Designing a helical minibinder against a zinc ribbon family protein

The site on this zinc ribbon family protein from Tissierellia posed a mixed chemical problem. Aromatic and aliphatic side chains lay near lysines and arginines, so a binder faced both oily surfaces that shed water readily and charges that are costly to bury.

Target sequence: MSFFNIYVERENMDFYQPILCSFCGKYGRYEAYIEYHVLRFFCIPLFIVKKKFFAVSTCCNNVYLIKNREKGFMIKRKQGHNVFLLEKDLELLTENDCHGTEAAL

The starting design, a 90-residue minibinder, met the site with its second and third helices.

Starting sequence: NNKKEKKLIKKLKKIKKKLKKLKKKKGSSKKIRKELDKILKEFLKVANAAEEAFKKNKKSKYIPEIIQLLIEIIEDMQRLYEELDRQEAQ

Folding the sequences together gives this model.
């Protein structure tokens, strides 16, 4: 394995939004996460290459990409009380789509 | 002789030119990020090739120049990625 590599870390952003899920029809909530892609030299992190924001619905465990990056950054900065995630802000990911998001590097 | 090291320097200088051109480019942050990701992939290949060359020729006179180019490219890429994140956060 090379000395330079991309490392992926995930962090819960402590954001919870009650929903009536349009996918399964049950009540639940969105839980938001940030995923960091970090360039490393050995074990030394150099800089963040990419930040991805995700919402997971608790009712059906669907994973959504938060396309509205401004809202993602607001949530990360603990300004989530001013954020309401709309369906247009989200892109539903399948198991294959989650794997495909790594290919963006 | 130092054929591999000279080739690596040429590749690193080319990457640095691509980053300089990208710094001046106007357009959507998504398009610029896609190009920067391509440059990062190229950098990773060249940087790891440089390490393999150093293992084989630890006394090459080109090592300081290669290291300096690697550092400069890392700093340029870091600044570009940070600027893209700032633009997307607004």
């Amino acid at each position: 394995m090379s000395f330079f590599n991309i490392y992926v870390e995930r962090e819960n952003m402590d954001f919870y939004q009650p929903i009536l899920c349009s996918f399964c029809g049950k009540y639940g909530r969105y839980e938001a996460y940030i995923e960091y892609h970090v360039l490393r030299f050995f074990c030394i992190p150099l800089f963040i290459v990419k930040k991805k924001f995700f919402a997971v619905s608790t009712c059906c465990n669907n994973v959504y990409l938060i396309k509205n990056r401004e809202k993602g950054f607001m949530i990360k900065r603990k300004q989530g009380h001013n954020v309401f995630l709309l369906e247009k802000d989200l892109e539903l990911l399948t198991e294959n789509d989650c794997h495909g998001t790594e290919a963006a590097l | 002789n130092n054929k591999k090291e000279k080739k690596l320097i040429k590749k690193l200088k080319k990457i640095k030119k691509k980053l300089k051109k990208l710094k001046k480019k106007k357009g959507s942050s998504k398009k610029i990020r896609k190009e920067l990701d391509k440059i990062l992939k190229e950098f990773l290949k060249v940087a790891n090739a440089a390490e393999e060359a150093f293992k084989k020729n630890k006394k090459s006179k080109y090592i300081p120049e290669i290291i300096q180019l690697l550092i400069e490219i890392i700093e340029d890429m870091q600044r570009l990625y940070e600027e893209l994140d700032r633009q997307e956060a607004q």

All structures and outcomes here were computed, and none was measured at the bench. Each mutant was made from, and compared with, the best design so far, called the baseline. Substitutions always refer to the binder.

1. The first mutant put leucine in place of Tyr81, which lay against target Phe47 and Val49, and tryptophan in place of Ala89, which touched target Phe73. The pair was predicted to be tolerated, without gain, and was not kept. Leucine retained both partners and tryptophan added target Glu70 and Arg77, but lost helix 2 hydrogen bonds may have offset this.

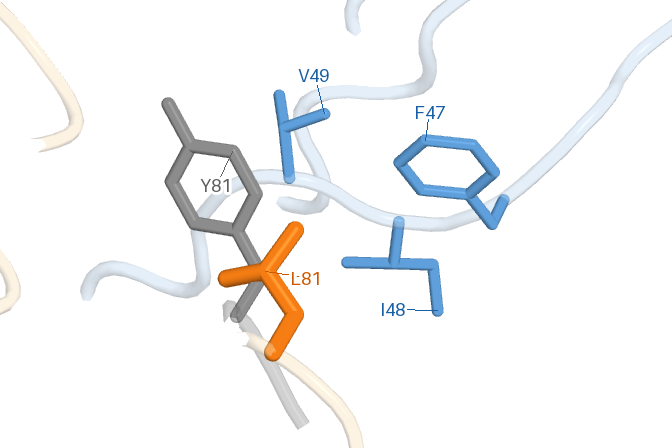
Leucine (orange) in place of Tyr81 (gray), with target Phe47, Ile48 and Val49 (blue). In every panel, a dashed line is a polar contact in that particular model; the text follows the consensus of the predictions, so the two can differ.

2. Methionine went in place of Leu40, beside target Val49, and valine in place of both Ile74 and Gln78, which shared target Phe47. Predicted affinity decreased sharply. No reliable pose emerged, leaving the responsible substitution unclear.

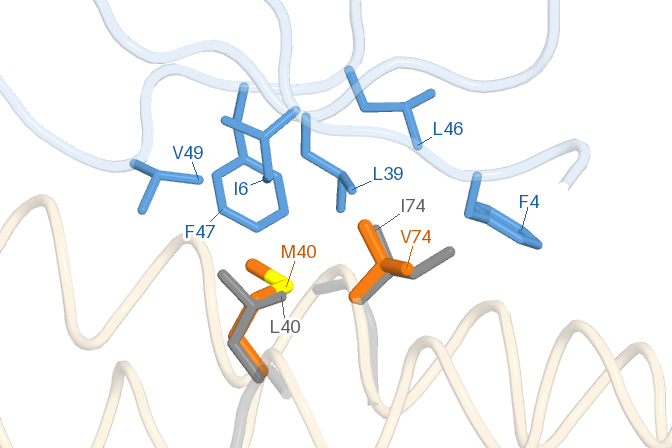
Valine in place of Ile74 and methionine in place of Leu40, overlaid on the baseline pose by target Phe4, Phe47 and Val49.

3. Glutamine was tried in place of Ile74, nestled among target Phe4, Leu46 and Phe47, with glycine in place of Ala89, beside target Phe73. The modelled interaction got far weaker, and the binder's placement was uncertain. Burying an amide may have been costly, and glycine can loosen a helix.

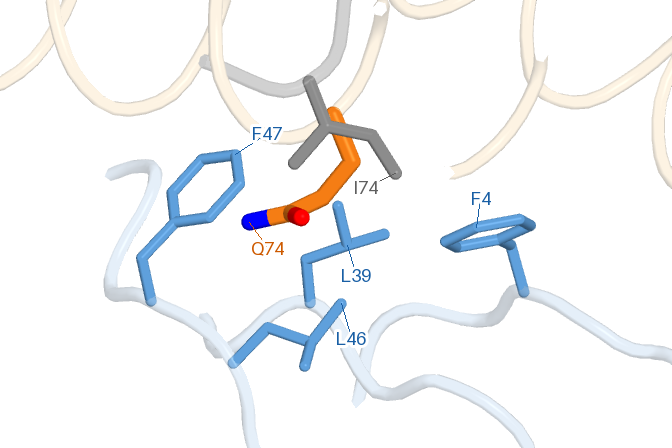
Glutamine in place of Ile74, with target Phe4, Leu46 and Phe47.

4. This mutant had isoleucine in place of Lys41, which hydrogen-bonded to target Leu105; glutamate in place of Ile74, in the hydrophobic cluster; and phenylalanine in place of Glu88, the salt-bridge partner of target Arg69. The predicted effect was strongly negative. Without a dependable pose, a buried charge and a missing ion pair were only plausible explanations.

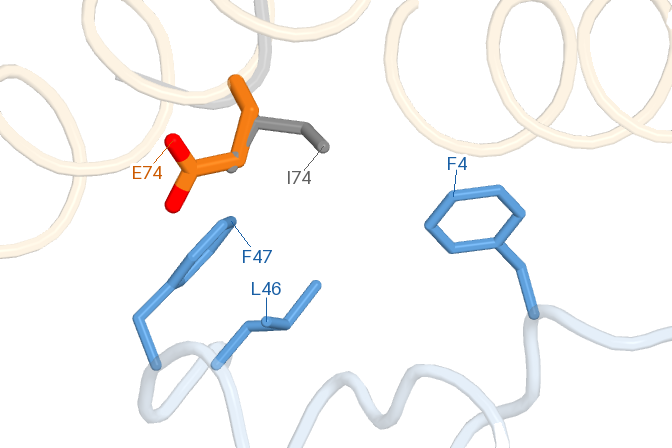
Glutamate in place of Ile74, overlaid on the baseline pose by target Phe4, Leu46 and Phe47.

5. Leucine in place of Ala47, against target Phe4, came with isoleucine in place of Lys55, which had no steady partner, and arginine in place of Gln78, against target Phe47. Predicted affinity stayed about level, so the baseline remained. The contacts were unchanged, suggesting that these positions had room for the replacements.

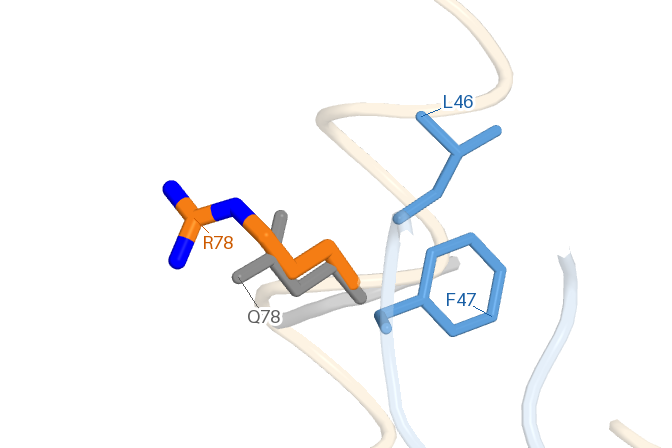
Arginine in place of Gln78, with target Leu46 and Phe47.

6. Serine in place of Ala47 and lysine in place of Gln78 revisited the contacts with target Phe4 and Phe47. The modelled interaction got stronger, and this became the baseline. Both contacts persisted, while binder Arg33 no longer sat near target Arg69. Reduced repulsion may have helped, though the local contacts did not explain the gain.

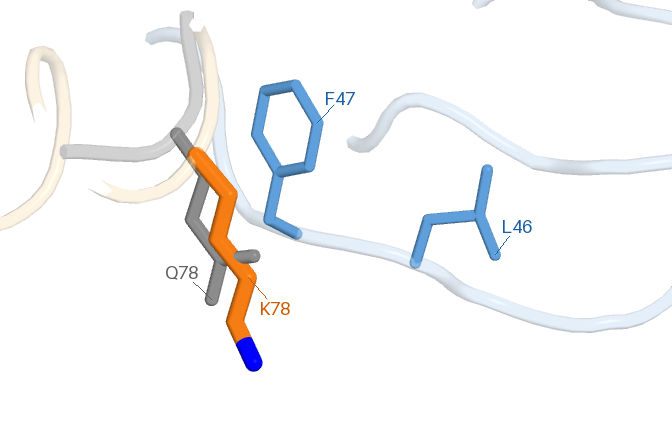
Lysine in place of Gln78, with target Leu46 and Phe47.

7. Threonine went in place of Asn48, which by now only grazed target Ser2, and glutamate in place of Ala89, which touched target Phe73 and made a backbone hydrogen bond to target Arg77. Predicted affinity increased, and both were carried forward. Threonine hydrogen-bonded to Ser2, while glutamate kept Phe73 and paired with target Lys51. Either polar contact could have contributed.

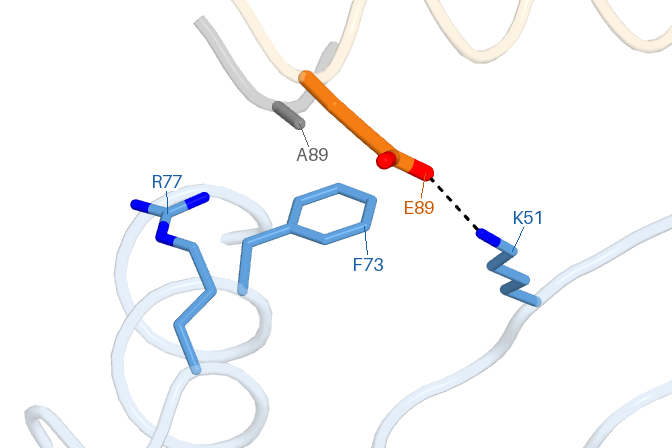
Glutamate in place of Ala89, with target Lys51, Phe73 and Arg77.

8. Next came isoleucine in place of Lys78, on target Phe47, and glutamine in place of Glu88, on target Arg69 and Phe73. The mutant was expected to be a much weaker binder and could not be placed reliably. Glutamine preserves glutamate's shape without its charge, so losing the salt bridge was one suspect; a branched side chain at position 78 was another.

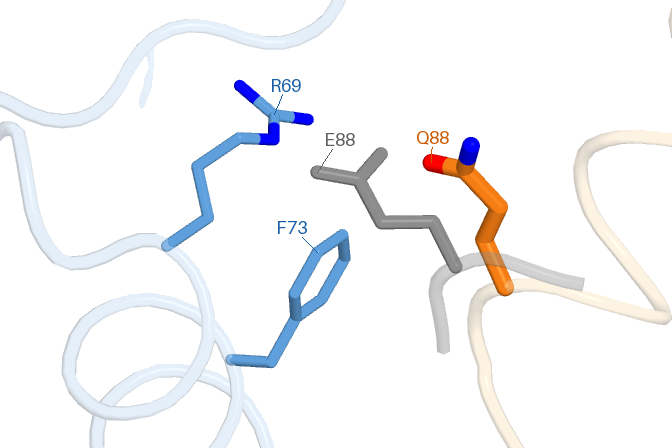
Glutamine in place of Glu88, with target Arg69 and Phe73.

9. Glutamate in place of Phe43, which leaned on target Phe4, accompanied alanine in place of Glu88, the partner of target Arg69. The combination was predicted to be severely damaging. Glu43 still met Phe4, Ala88 kept only target Phe73, and helix 3 lost some packing on target Leu46 and Phe47. An acid against an aromatic ring probably compounded the lost salt bridge.

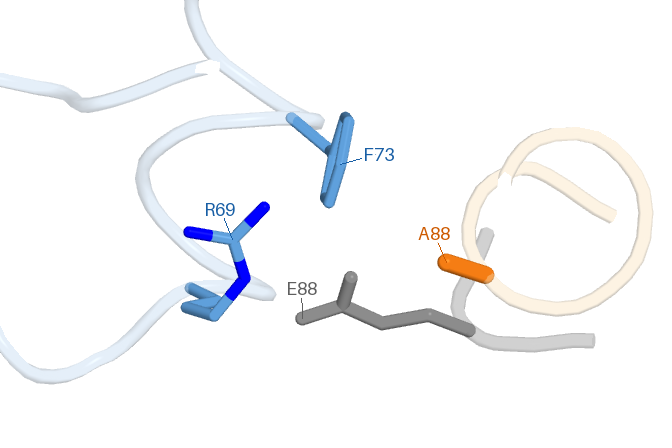
Alanine in place of Glu88, with target Arg69 and Phe73.

10. This mutant carried alanine in place of Ser47, beside target Phe4; phenylalanine in place of Ile71, which lacked a steady contact; and valine in place of Ile74, in the hydrophobic cluster. The predicted effect was positive, and all three entered the baseline. Positions 47 and 74 kept their partners, and Phe71 reached target Phe4 and Phe41. Binder Leu70 and Leu40 also gained target Phe4 and Leu105, respectively. Broader nonpolar coverage likely helped, and valine at 74, also present in mutant 2, was acceptable in this setting.

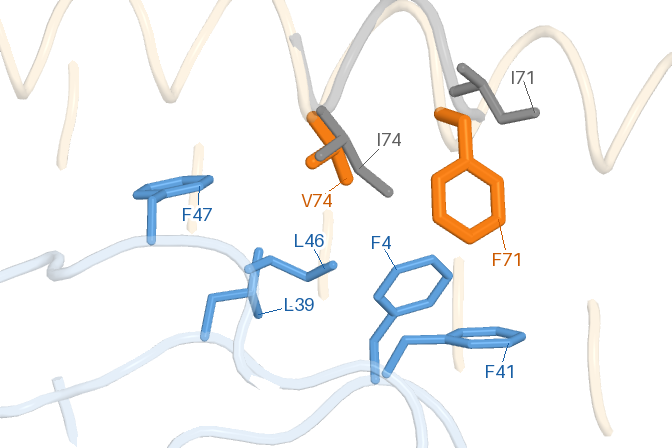
Valine in place of Ile74 and phenylalanine in place of Ile71, with target Phe4, Phe41 and Phe47.

11. Tyrosine went in place of Phe71, on target Phe4 and Phe41, and histidine in place of Val74, on target Phe4, Leu46 and Phe47. Predicted affinity decreased steeply, with no trustworthy pose. Both substitutions added polar atoms where there was probably little to hydrogen-bond with.

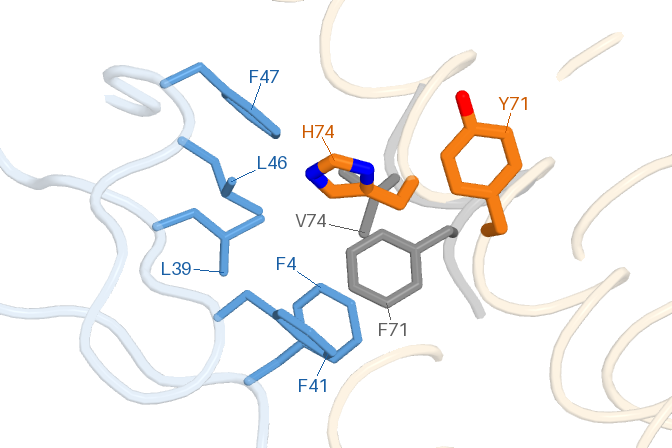
Histidine in place of Val74 and tyrosine in place of Phe71, with target Phe4, Phe41 and Phe47.

12. Glutamine in place of Leu40, on target Val49 and Leu105, joined tryptophan in place of Phe54, on target Phe3, and aspartate in place of Glu88, on target Arg69 and Phe73. The modelled interaction got weaker. Aspartate preserved the salt bridge, but glutamine only brushed the target and tryptophan found no steady partner, pointing to lost helix 2 packing.

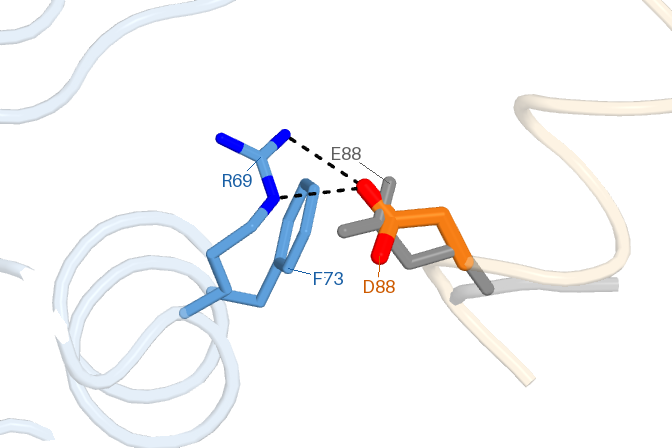
Aspartate in place of Glu88, with target Arg69 and Phe73.

13. Phenylalanine was tried in place of Tyr81, against target Phe47 and Val49, with isoleucine in place of Glu89, which paired with target Lys51. The predicted effect was negative. The ring kept its partners and isoleucine still touched target Phe73, making the missing salt bridge the likelier cause.

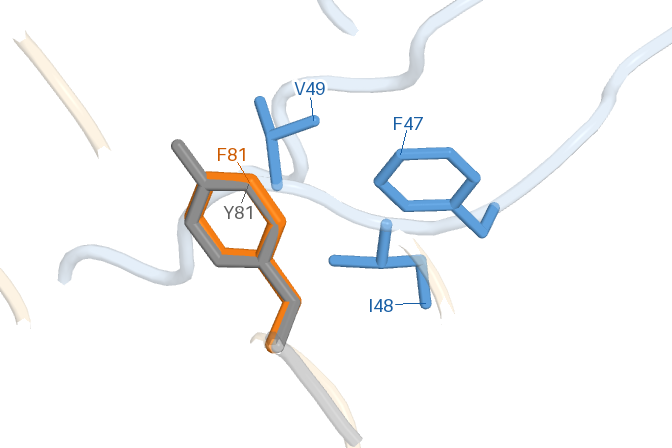
Phenylalanine in place of Tyr81, with target Phe47, Ile48 and Val49.

14. Tyrosine in place of Asp37 and methionine in place of Glu88 changed the partners of target Lys50 and Arg69, respectively. This mutant was expected to be a weaker binder. Tyrosine lay against target Val49 and Lys50, and methionine scarcely reached Arg69. The added packing apparently could not replace the ion pairs.

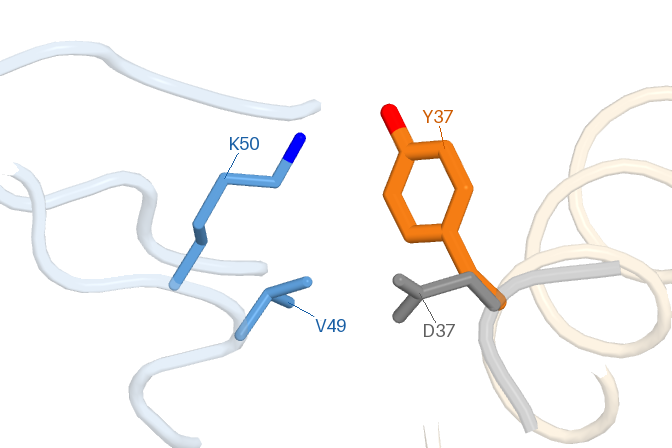
Tyrosine in place of Asp37, with target Val49 and Lys50.

15. Isoleucine went in place of Phe43, on target Phe4, with tryptophan in place of Met77 and valine in place of Tyr81, both on target Phe47. The modelled interaction got much weaker, and no credible pose remained. All three replacements were hydrophobic, suggesting that shape mattered too.

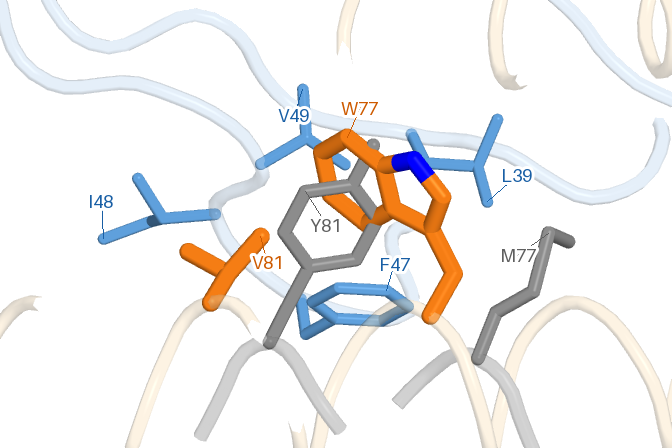
Tryptophan in place of Met77 and valine in place of Tyr81, with target Phe47 and Val49.

16. Tyrosine in place of Glu88 and leucine in place of Glu89 altered the acids paired with target Arg69 and Lys51. Predicted affinity decreased. Tyrosine rested on target Arg69 and Phe73, while leucine skimmed target Arg77. Both salt bridges disappeared, as did that of binder Asp37, which probably accounted for the decline.

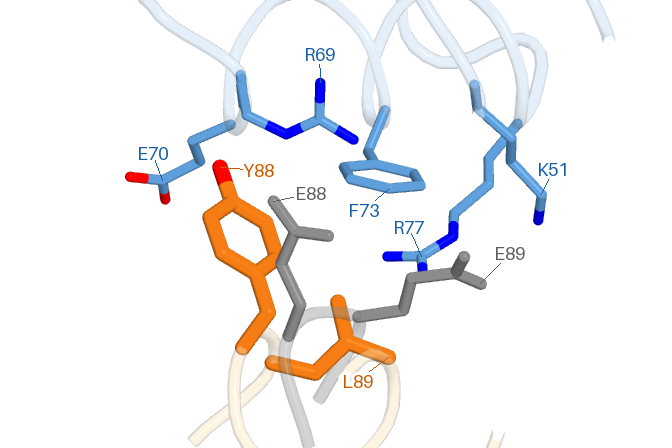
Tyrosine in place of Glu88 and leucine in place of Glu89, with target Lys51, Arg69 and Phe73.

17. Alanine in place of Leu44, on target Phe4 and Ile6, came with lysine in place of Ala47, also on Phe4. The pair was predicted to be damaging. Lysine hydrogen-bonded to target Ser2 and the Phe4 backbone, but Ala44 touched only target Leu105, and binder Asp37 lost its salt bridge. The new hydrogen bonds seemingly did not repay those losses.

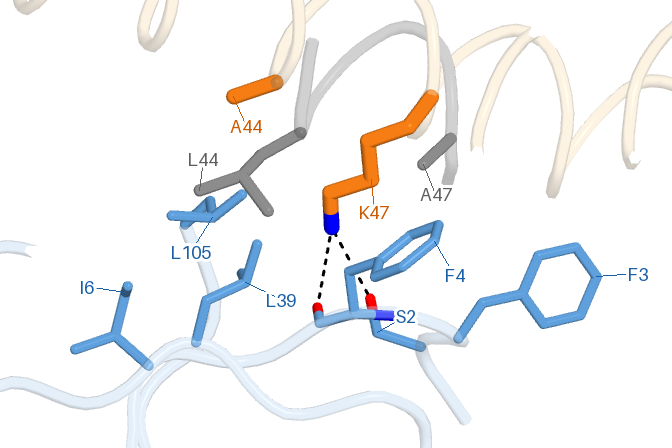
Lysine in place of Ala47 and alanine in place of Leu44, with target Ser2, Phe4 and Ile6.

The best design was mutant 10, which had a confidently modelled interface and was expected to be a far stronger binder than the start. It carried threonine in place of Asn48, phenylalanine in place of Ile71, valine in place of Ile74, lysine in place of Gln78 and glutamate in place of Ala89. Position 47 had returned to alanine.

Final sequence: NNKKEKKLIKKLKKIKKKLKKLKKKKGSSKKIRKELDKILKEFLKVATAAEEAFKKNKKSKYIPEIIQLLFEIVEDMKRLYEELDRQEEQ

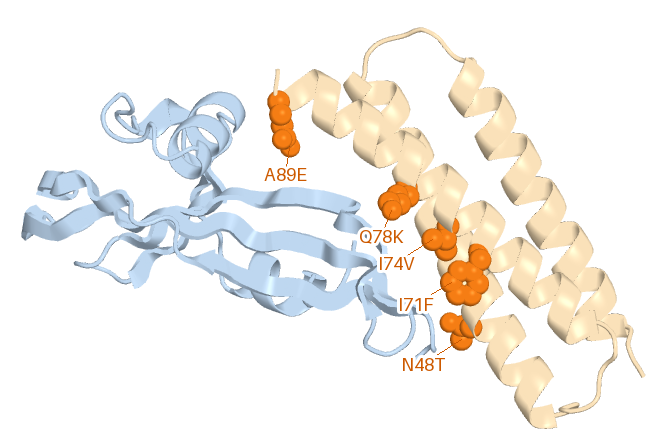
The final complex, with the target pale blue, the binder pale orange and side chains that differ from the start as orange spheres.

The predictions favored a fitted hydrophobic center with acids at its edge, although no substitution was tested alone. Binder Phe43, Leu44, Ala47, Leu70 and Phe71 surrounded target Phe4, while binder Leu40, Val74, Met77 and Tyr81 covered the target strand bearing Phe47 and Val49. Position 71 suited phenylalanine, 74 suited isoleucine or valine, and 78 suited a long side chain with a polar tip. At the edge, the favored pattern set acids at binder positions 37, 88 and 89 against target Lys50, Arg69 and Lys51, with binder Thr48 hydrogen-bonding to target Ser2. The predictions argued against polar groups in the center, drastic reshaping around target Phe47, and trading salt bridges for hydrophobic bulk.